# Fitting a nanobody to ribosomal protein bS20

A tyrosine sits among the lysines and arginines of a helical stretch of bS20, a protein of the small subunit of the bacterial ribosome. Its ring offers a binder a flat surface to lean on, and its hydroxyl offers a hydrogen bond.

The target sequence: MANHKSSLKRIRANEAKRLRNRYQHKTTRTMVKKLRATHDKVAASDLYKQVASALDKLAKKNIIHKNKAANQKSKLAKLVNKLAA

The starting binder, a 116-residue nanobody: QVQLQESGGGLVQPGGSLRLSCAASGDSISDYNPGWYRQSPGKQRELVATIFDDGETDHVYSVKGRFTISRENAKNAWYLQMNSLKPEDTGVYYCHAIDARIGESWGQGTQVTVSS

Residues are numbered sequentially along each chain, without an antibody numbering scheme. All structures and effects on binding described here were predicted by computer, not measured at the bench.

At the start, that tyrosine, the target's Tyr23, was surrounded by the binder's Asn33, Tyr37, Leu47, Thr50, Phe52 and His96. Acidic residues in CDR2 paired with the target's Arg22, Lys26 and Lys33, while CDR3 reached toward its Met31 and Lys34. Each mutant was made from, and compared with, the best design so far, called the working design.

## Mutant 1: N33Y

The binder's Asn33, in CDR1, hydrogen-bonded to the target's Thr30, to the backbone of Lys26 and, through its own backbone, to Tyr23. Replacing it with tyrosine was predicted to impair binding severely. No reliable complex emerged, perhaps because a large ring could not fit where a small amide had lain against the helix.

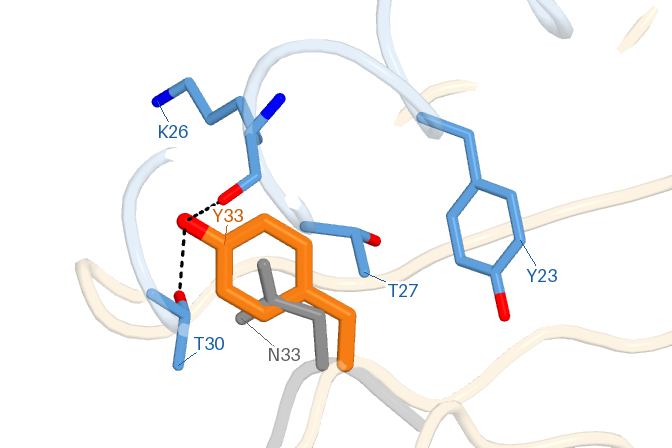
N33Y near the target's Tyr23, Lys26, Thr27 and Thr30, with the old side chain gray, the new one orange and target residues blue. Each close-up shows one of several predicted models, with close polar atoms joined by dashes; the text counts only contacts that most of the models share.

## Mutant 2: I98F

Ile98, in the binder's CDR3, rested against the target's Thr27 and Met31. With phenylalanine there, the mutant came out ahead in the prediction and became the working design. The new ring lay against Thr27 and Tyr23, suggesting that its longer reach and aromatic face suited the surface beside the tyrosine.

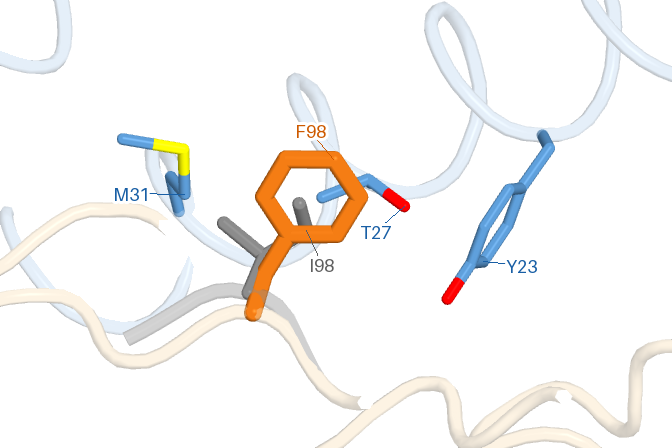
I98F with the target's Tyr23, Thr27 and Met31.

## Mutant 3: D53W

The binder's Asp53, in CDR2, made a hydrogen bond to the target's Thr30 and a salt bridge to Lys33. Tryptophan brought a large predicted loss. The binder found no convincing placement, plausibly because a bulky, neutral indole was a poor substitute for a carboxylate at this polar spot.

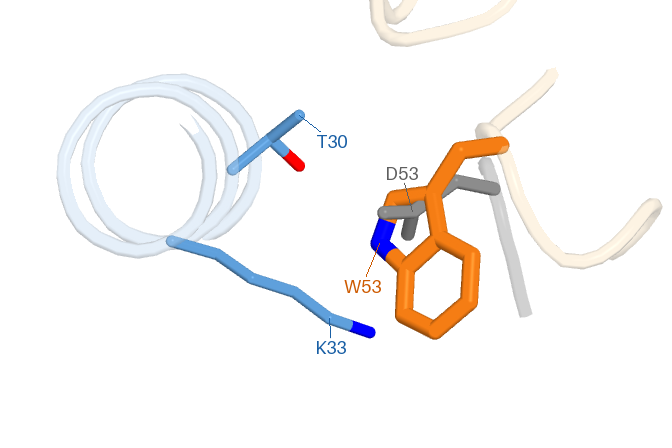
D53W with the target's Thr30 and Lys33.

## Mutant 4: N33Y and D58A

Tyrosine again replaced the binder's hydrogen-bonding Asn33, while alanine replaced Asp58, which touched the target's Leu19 and formed a salt bridge with Arg22. The pair ranked far worse, with no dependable docking. N33Y had already done as much alone, so the cost of losing Asp58 remained unknown.

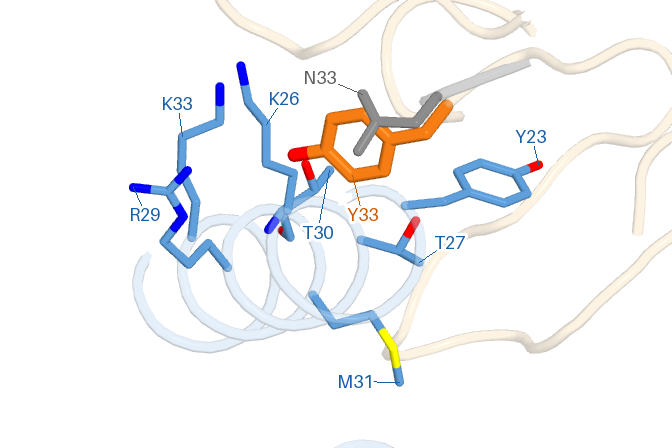
N33Y, with the mutant laid onto the earlier design's pose, amid the target's Tyr23, Lys26, Thr27, Arg29, Thr30, Met31 and Lys33.

## Mutant 5: D53R

This replacement reversed the charge of the binder's Asp53, the partner of the target's Thr30 and Lys33. It was predicted to be very harmful, and the complex could not be modelled with confidence. Repulsion from Lys33 may have contributed, but neutral tryptophan had also fared badly, so losing the small acid is the simpler explanation.

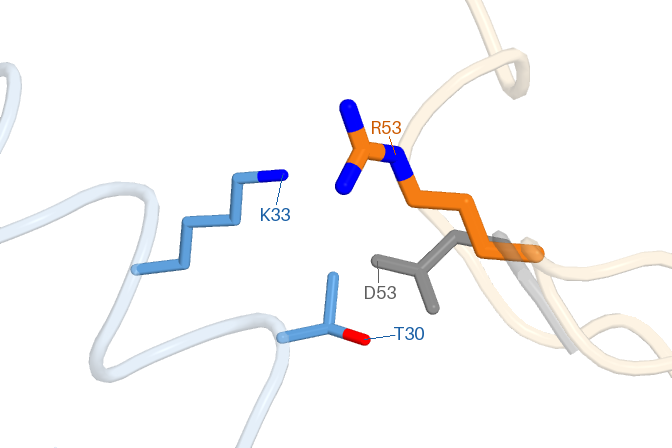
D53R with the target's Thr30 and Lys33.

## Mutant 6: Y32K and N33K

Lysines replaced the binder's Tyr32, which only grazed the target's Lys34, and Asn33, with its bonds to Tyr23, Lys26 and Thr30. The mutant came out far behind in the prediction, without a trustworthy binding mode. Extra positive charge probably suited this basic surface poorly, though the two replacements could not be judged separately.

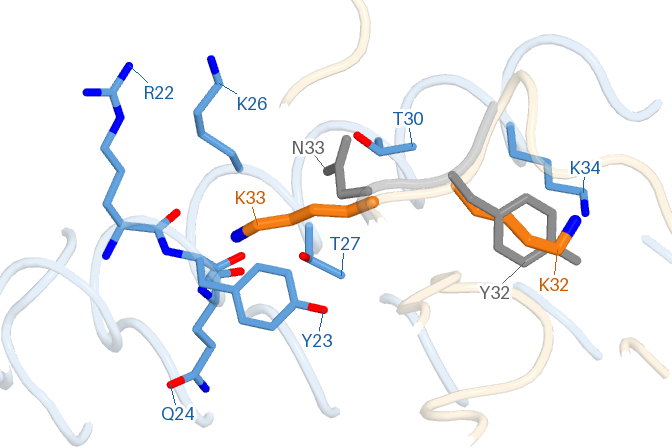
Y32K and N33K, laid onto the earlier design's pose, near the target's Arg22, Tyr23, Gln24, Lys26, Thr27, Thr30 and Lys34.

## Mutant 7: N33L

Leucine, close to asparagine in size but nonpolar, took the place of the binder's Asn33 beside the target's Tyr23, Lys26 and Thr30. The result was a large predicted loss, with no well-defined complex. Bulk alone therefore seemed insufficient to explain this position, which probably needed the amide's compact hydrogen bonding.

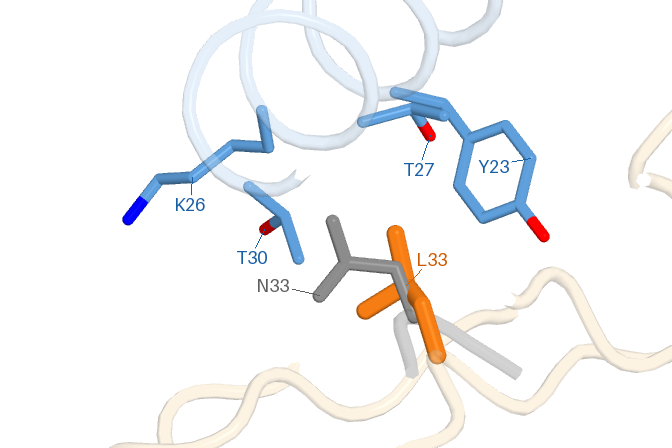
N33L with the target's Tyr23, Lys26, Thr27 and Thr30.

## Mutant 8: F52W and D53L

The binder's Phe52, lying against the target's Arg22, Tyr23 and Lys26, became tryptophan, and Asp53, bonded to Thr30 and Lys33, became leucine. Together they were predicted to impair binding greatly, leaving the binder's position uncertain. Removing Asp53 could have been enough, so little was learned about tryptophan at 52.

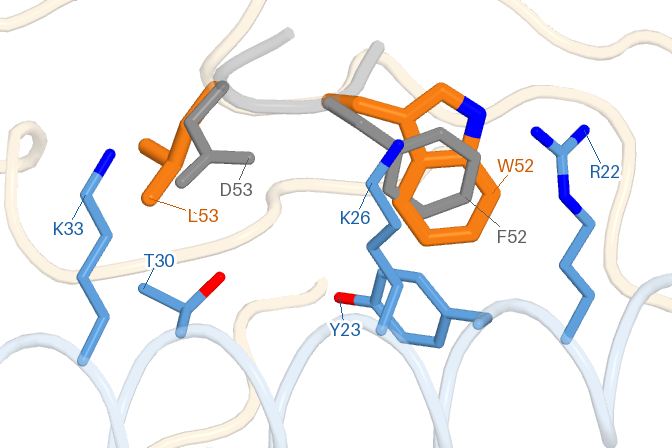
F52W and D53L with the target's Arg22, Tyr23, Lys26, Thr30 and Lys33.

## Mutant 9: G35A and A100F

Alanine replaced the binder's Gly35, in CDR1, which brushed the target's Tyr23. Phenylalanine replaced Ala100, in CDR3, then in faint contact with the target's Lys34, Leu47 and Gln50. The mutant ranked much worse.

Phe100 settled against those residues and Met31, while Ala35 still only skimmed Tyr23. Elsewhere, the binder's Tyr37 and the backbone of Asn33 lost their contacts with Tyr23, and its Leu47 left the target's Arg20. Either enlarged residue might have nudged the binder out of place.

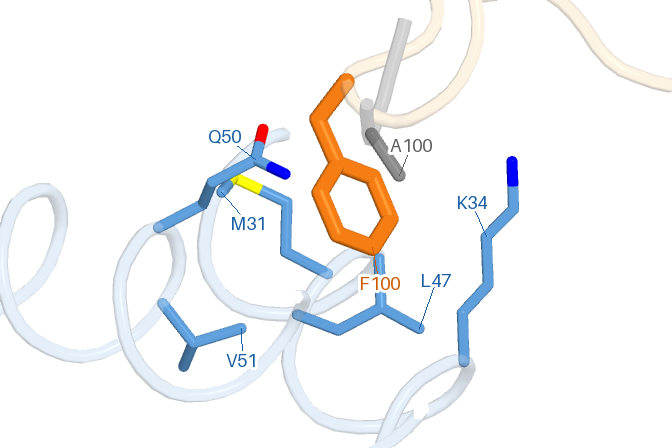
A100F with the target's Met31, Lys34, Leu47, Gln50 and Val51.

## Mutant 10: R101I

The binder's Arg101, in CDR3, made only glancing contact with the target's Gln50. Isoleucine there was predicted to be very harmful, and no credible complex formed. So light a contact does not explain so large an effect.

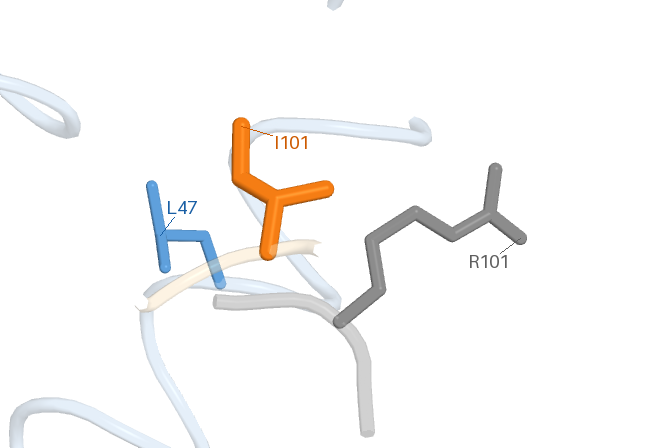
R101I with the target's Leu47.

## Mutant 11: P34M

Pro34, in the binder's CDR1, lay just within reach of the target's Tyr23. Methionine produced a predicted gain and was carried into the working design.

Met34 had hardly more contact than proline, but its surroundings shifted. The binder's Gly35 took over from Asn33 in making a backbone hydrogen bond to Tyr23, and its Asp58 and the backbone of His59 engaged the target's Arg18. Removing proline's rigid ring may have let the backbone settle differently.

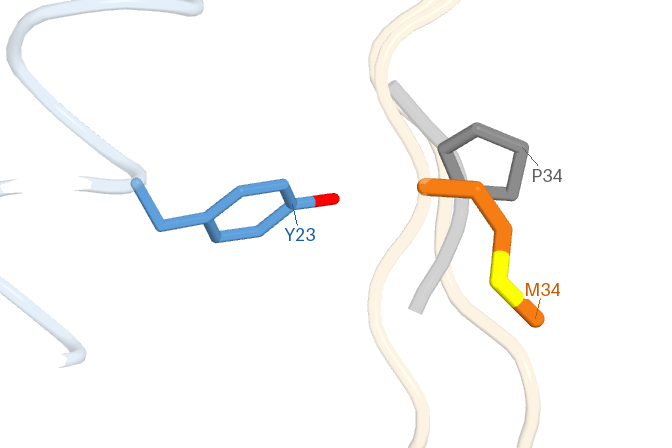
P34M with the target's Tyr23.

## Mutant 12: T50F

The binder's Thr50, in CDR2, touched the target's Leu19 and Tyr23. With phenylalanine in its place, the mutant came out far behind in the prediction.

The ring added contact with Arg22, and the binder's Asp99 gained a salt bridge to Lys34. However, the binder's Phe52 lost Arg22, Asn33 lost its bond to Lys26, and Gly35 lost its bond to Tyr23. The ring apparently found room at its neighbours' expense.

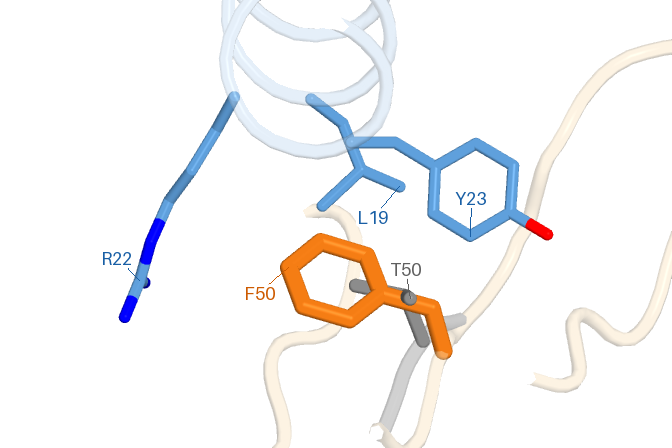
T50F with the target's Leu19, Arg22 and Tyr23.

## Mutant 13: T50F and A100V

Phenylalanine again replaced the binder's Thr50, beside the target's Leu19 and Tyr23, and valine replaced Ala100, which rested on Lys34. This combination was predicted to improve binding and became the working design.

Phe50 made the same contacts as before, while Val100 nestled among the target's Met31, Lys34, Leu47 and Gln50. The binder's Asp31 gained a backbone bond to Lys34, and Phe52 reached Thr27. Asn33 traded its bonds to Lys26 and Thr30 for one to Tyr23, which Gly35 released. Valine turned the previous mutant's loss into a gain, perhaps by anchoring CDR3 in a way that accommodated the ring, though it was never tried alone.

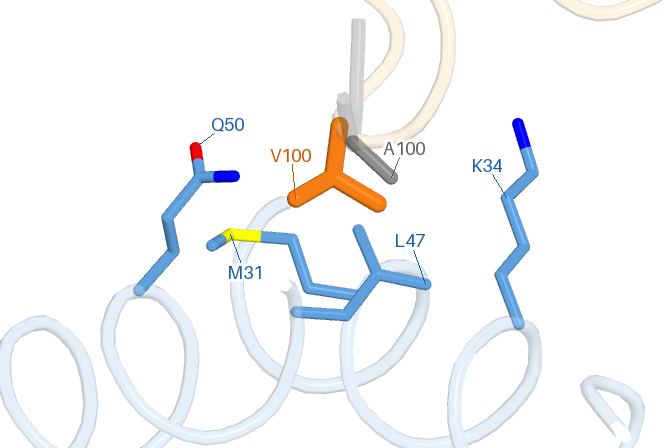
A100V with the target's Met31, Lys34, Leu47 and Gln50.

## Mutant 14: F52M

The binder's Phe52 now lay against the target's Tyr23, Lys26 and Thr27. Methionine was predicted to be harmless but no improvement, so phenylalanine stayed.

Met52 kept Tyr23 and Lys26. The binder's Phe50 reached Lys26 and its Asp58 and His59 engaged Arg18, while the Asn33 bond to Tyr23 and the Asp54 salt bridge to Lys26 disappeared. A flexible hydrophobic chain seemed able to stand in for the ring.

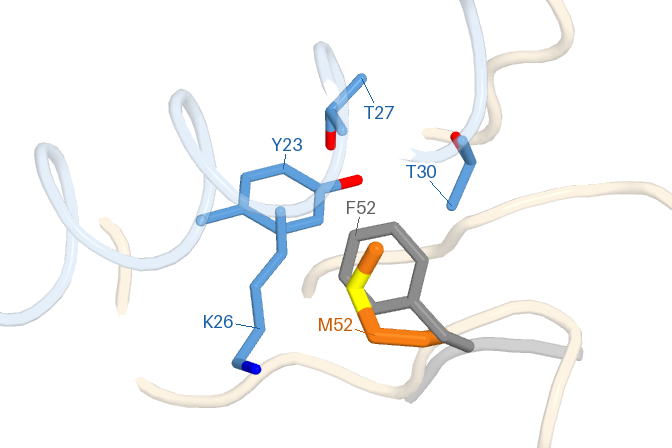
F52M with the target's Tyr23, Lys26, Thr27 and Thr30.

## Mutant 15: R101Q

By now the binder's Arg101 leaned on the target's Leu47 and Lys34, close to the lysine's like charge. Neutral glutamine ranked far worse.

Gln101 only brushed the target's Lys34, Thr38 and Leu47, and the binder's Asp99 lost its packing against Lys34. New contacts with Arg18 and Leu19 did not compensate. Since isoleucine had also fared badly, arginine's length or its influence on the loop may have mattered more than any repulsion.

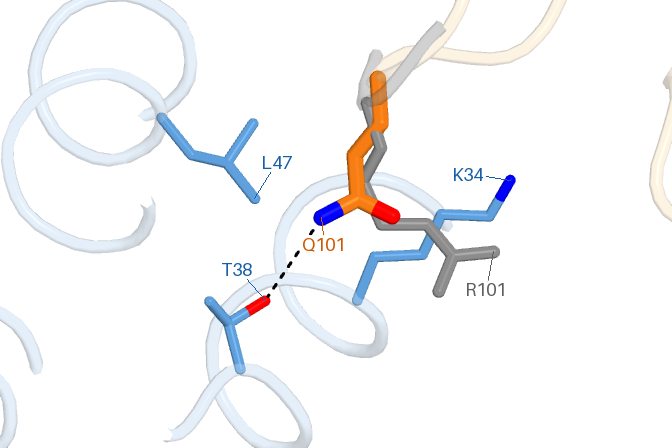
R101Q with the target's Lys34, Thr38 and Leu47.

## Mutant 16: D99R

The binder's Asp99, in CDR3, lay against the target's Lys34 and formed a salt bridge with it. Arginine brought a large predicted loss.

Arg99 held no lasting contact with the target. The binder's Asp31 also lost Lys34, Asn33 lost Tyr23 and Val100 lost Gln50, although contacts with Arg18 and Leu19 appeared. Exchanging attraction for repulsion probably loosened this end of the interface.

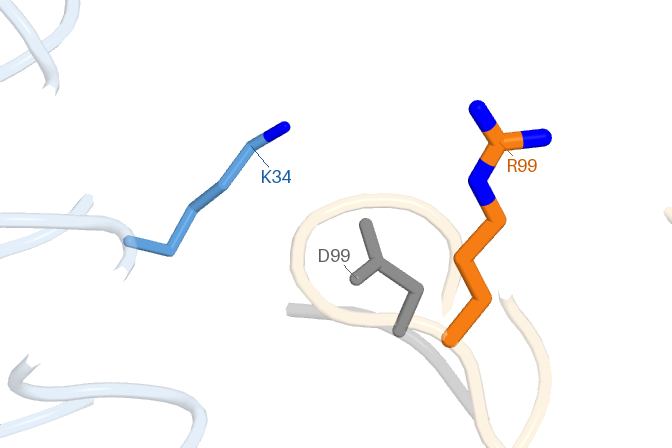
D99R with the target's Lys34.

## Mutant 17: F50I

The binder's Phe50 covered the target's Leu19, Arg22 and Tyr23. Isoleucine was predicted to impair binding sharply.

Ile50 kept Leu19 and Tyr23 but missed Arg22. The binder slid back toward its earlier contacts, with Asn33 on Thr30, Gly35 on Tyr23 and Phe52 on Arg22, and lost the Asp31 bond to Lys34. With Val100 present, the ring seemed to support an arrangement that a smaller, branched side chain could not.

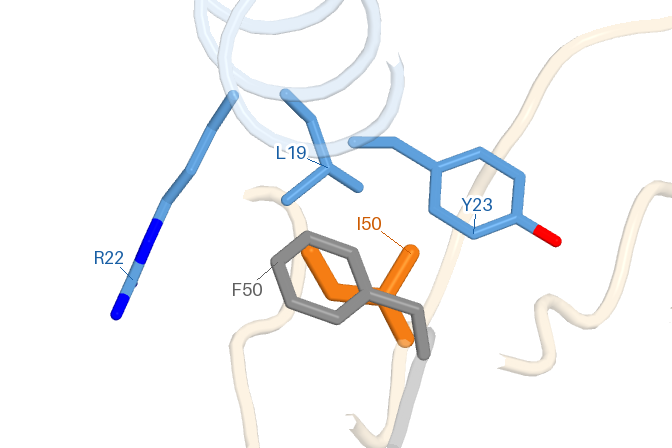
F50I with the target's Leu19, Arg22 and Tyr23.

## The final design

The best design overall was mutant 13, carrying P34M, T50F, I98F and A100V. It ranked far better than the start, and its interface was predicted with confidence.

Its sequence: QVQLQESGGGLVQPGGSLRLSCAASGDSISDYNMGWYRQSPGKQRELVAFIFDDGETDHVYSVKGRFTISRENAKNAWYLQMNSLKPEDTGVYYCHAFDVRIGESWGQGTQVTVSS

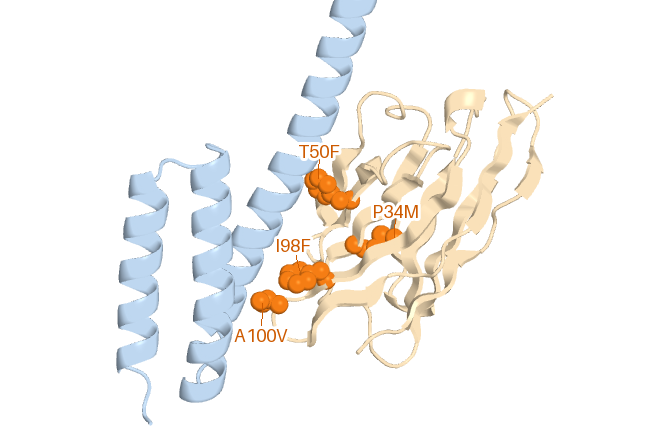
The final complex, with the target pale blue, the binder pale orange and the side chains that differ from the start as orange spheres.

## What this target wants from a binder

The predictions favored hydrophobic cover around the target's Leu19, Tyr23, Thr27 and Met31. The binder's Leu47, Phe50, Phe52 and Phe98 supplied it, with Phe98 finally resting on Thr27 and Met31. Methionine served about as well at 52. Phenylalanine at 50 was favored only alongside Val100, whose compact side chain fitted among the target's Met31, Lys34, Leu47 and Gln50.

Around that core, the modelled interface paired acids with bases: the binder's Asp54, Glu56 and Asp58 met the target's Arg22 and Lys26, and Asp99 met Lys34. The predictions also favored the small amide of the binder's Asn33, finally bonded to Tyr23 and Thr27, and methionine over proline at 34.

They argued against bulky or nonpolar replacements for the binder's Asn33, and against reversing the charge of Asp99. Every replacement for Asp53 also ranked far worse, although its original contacts were absent from the final interface. Arg101 was best left alone too, despite the like charge beside it.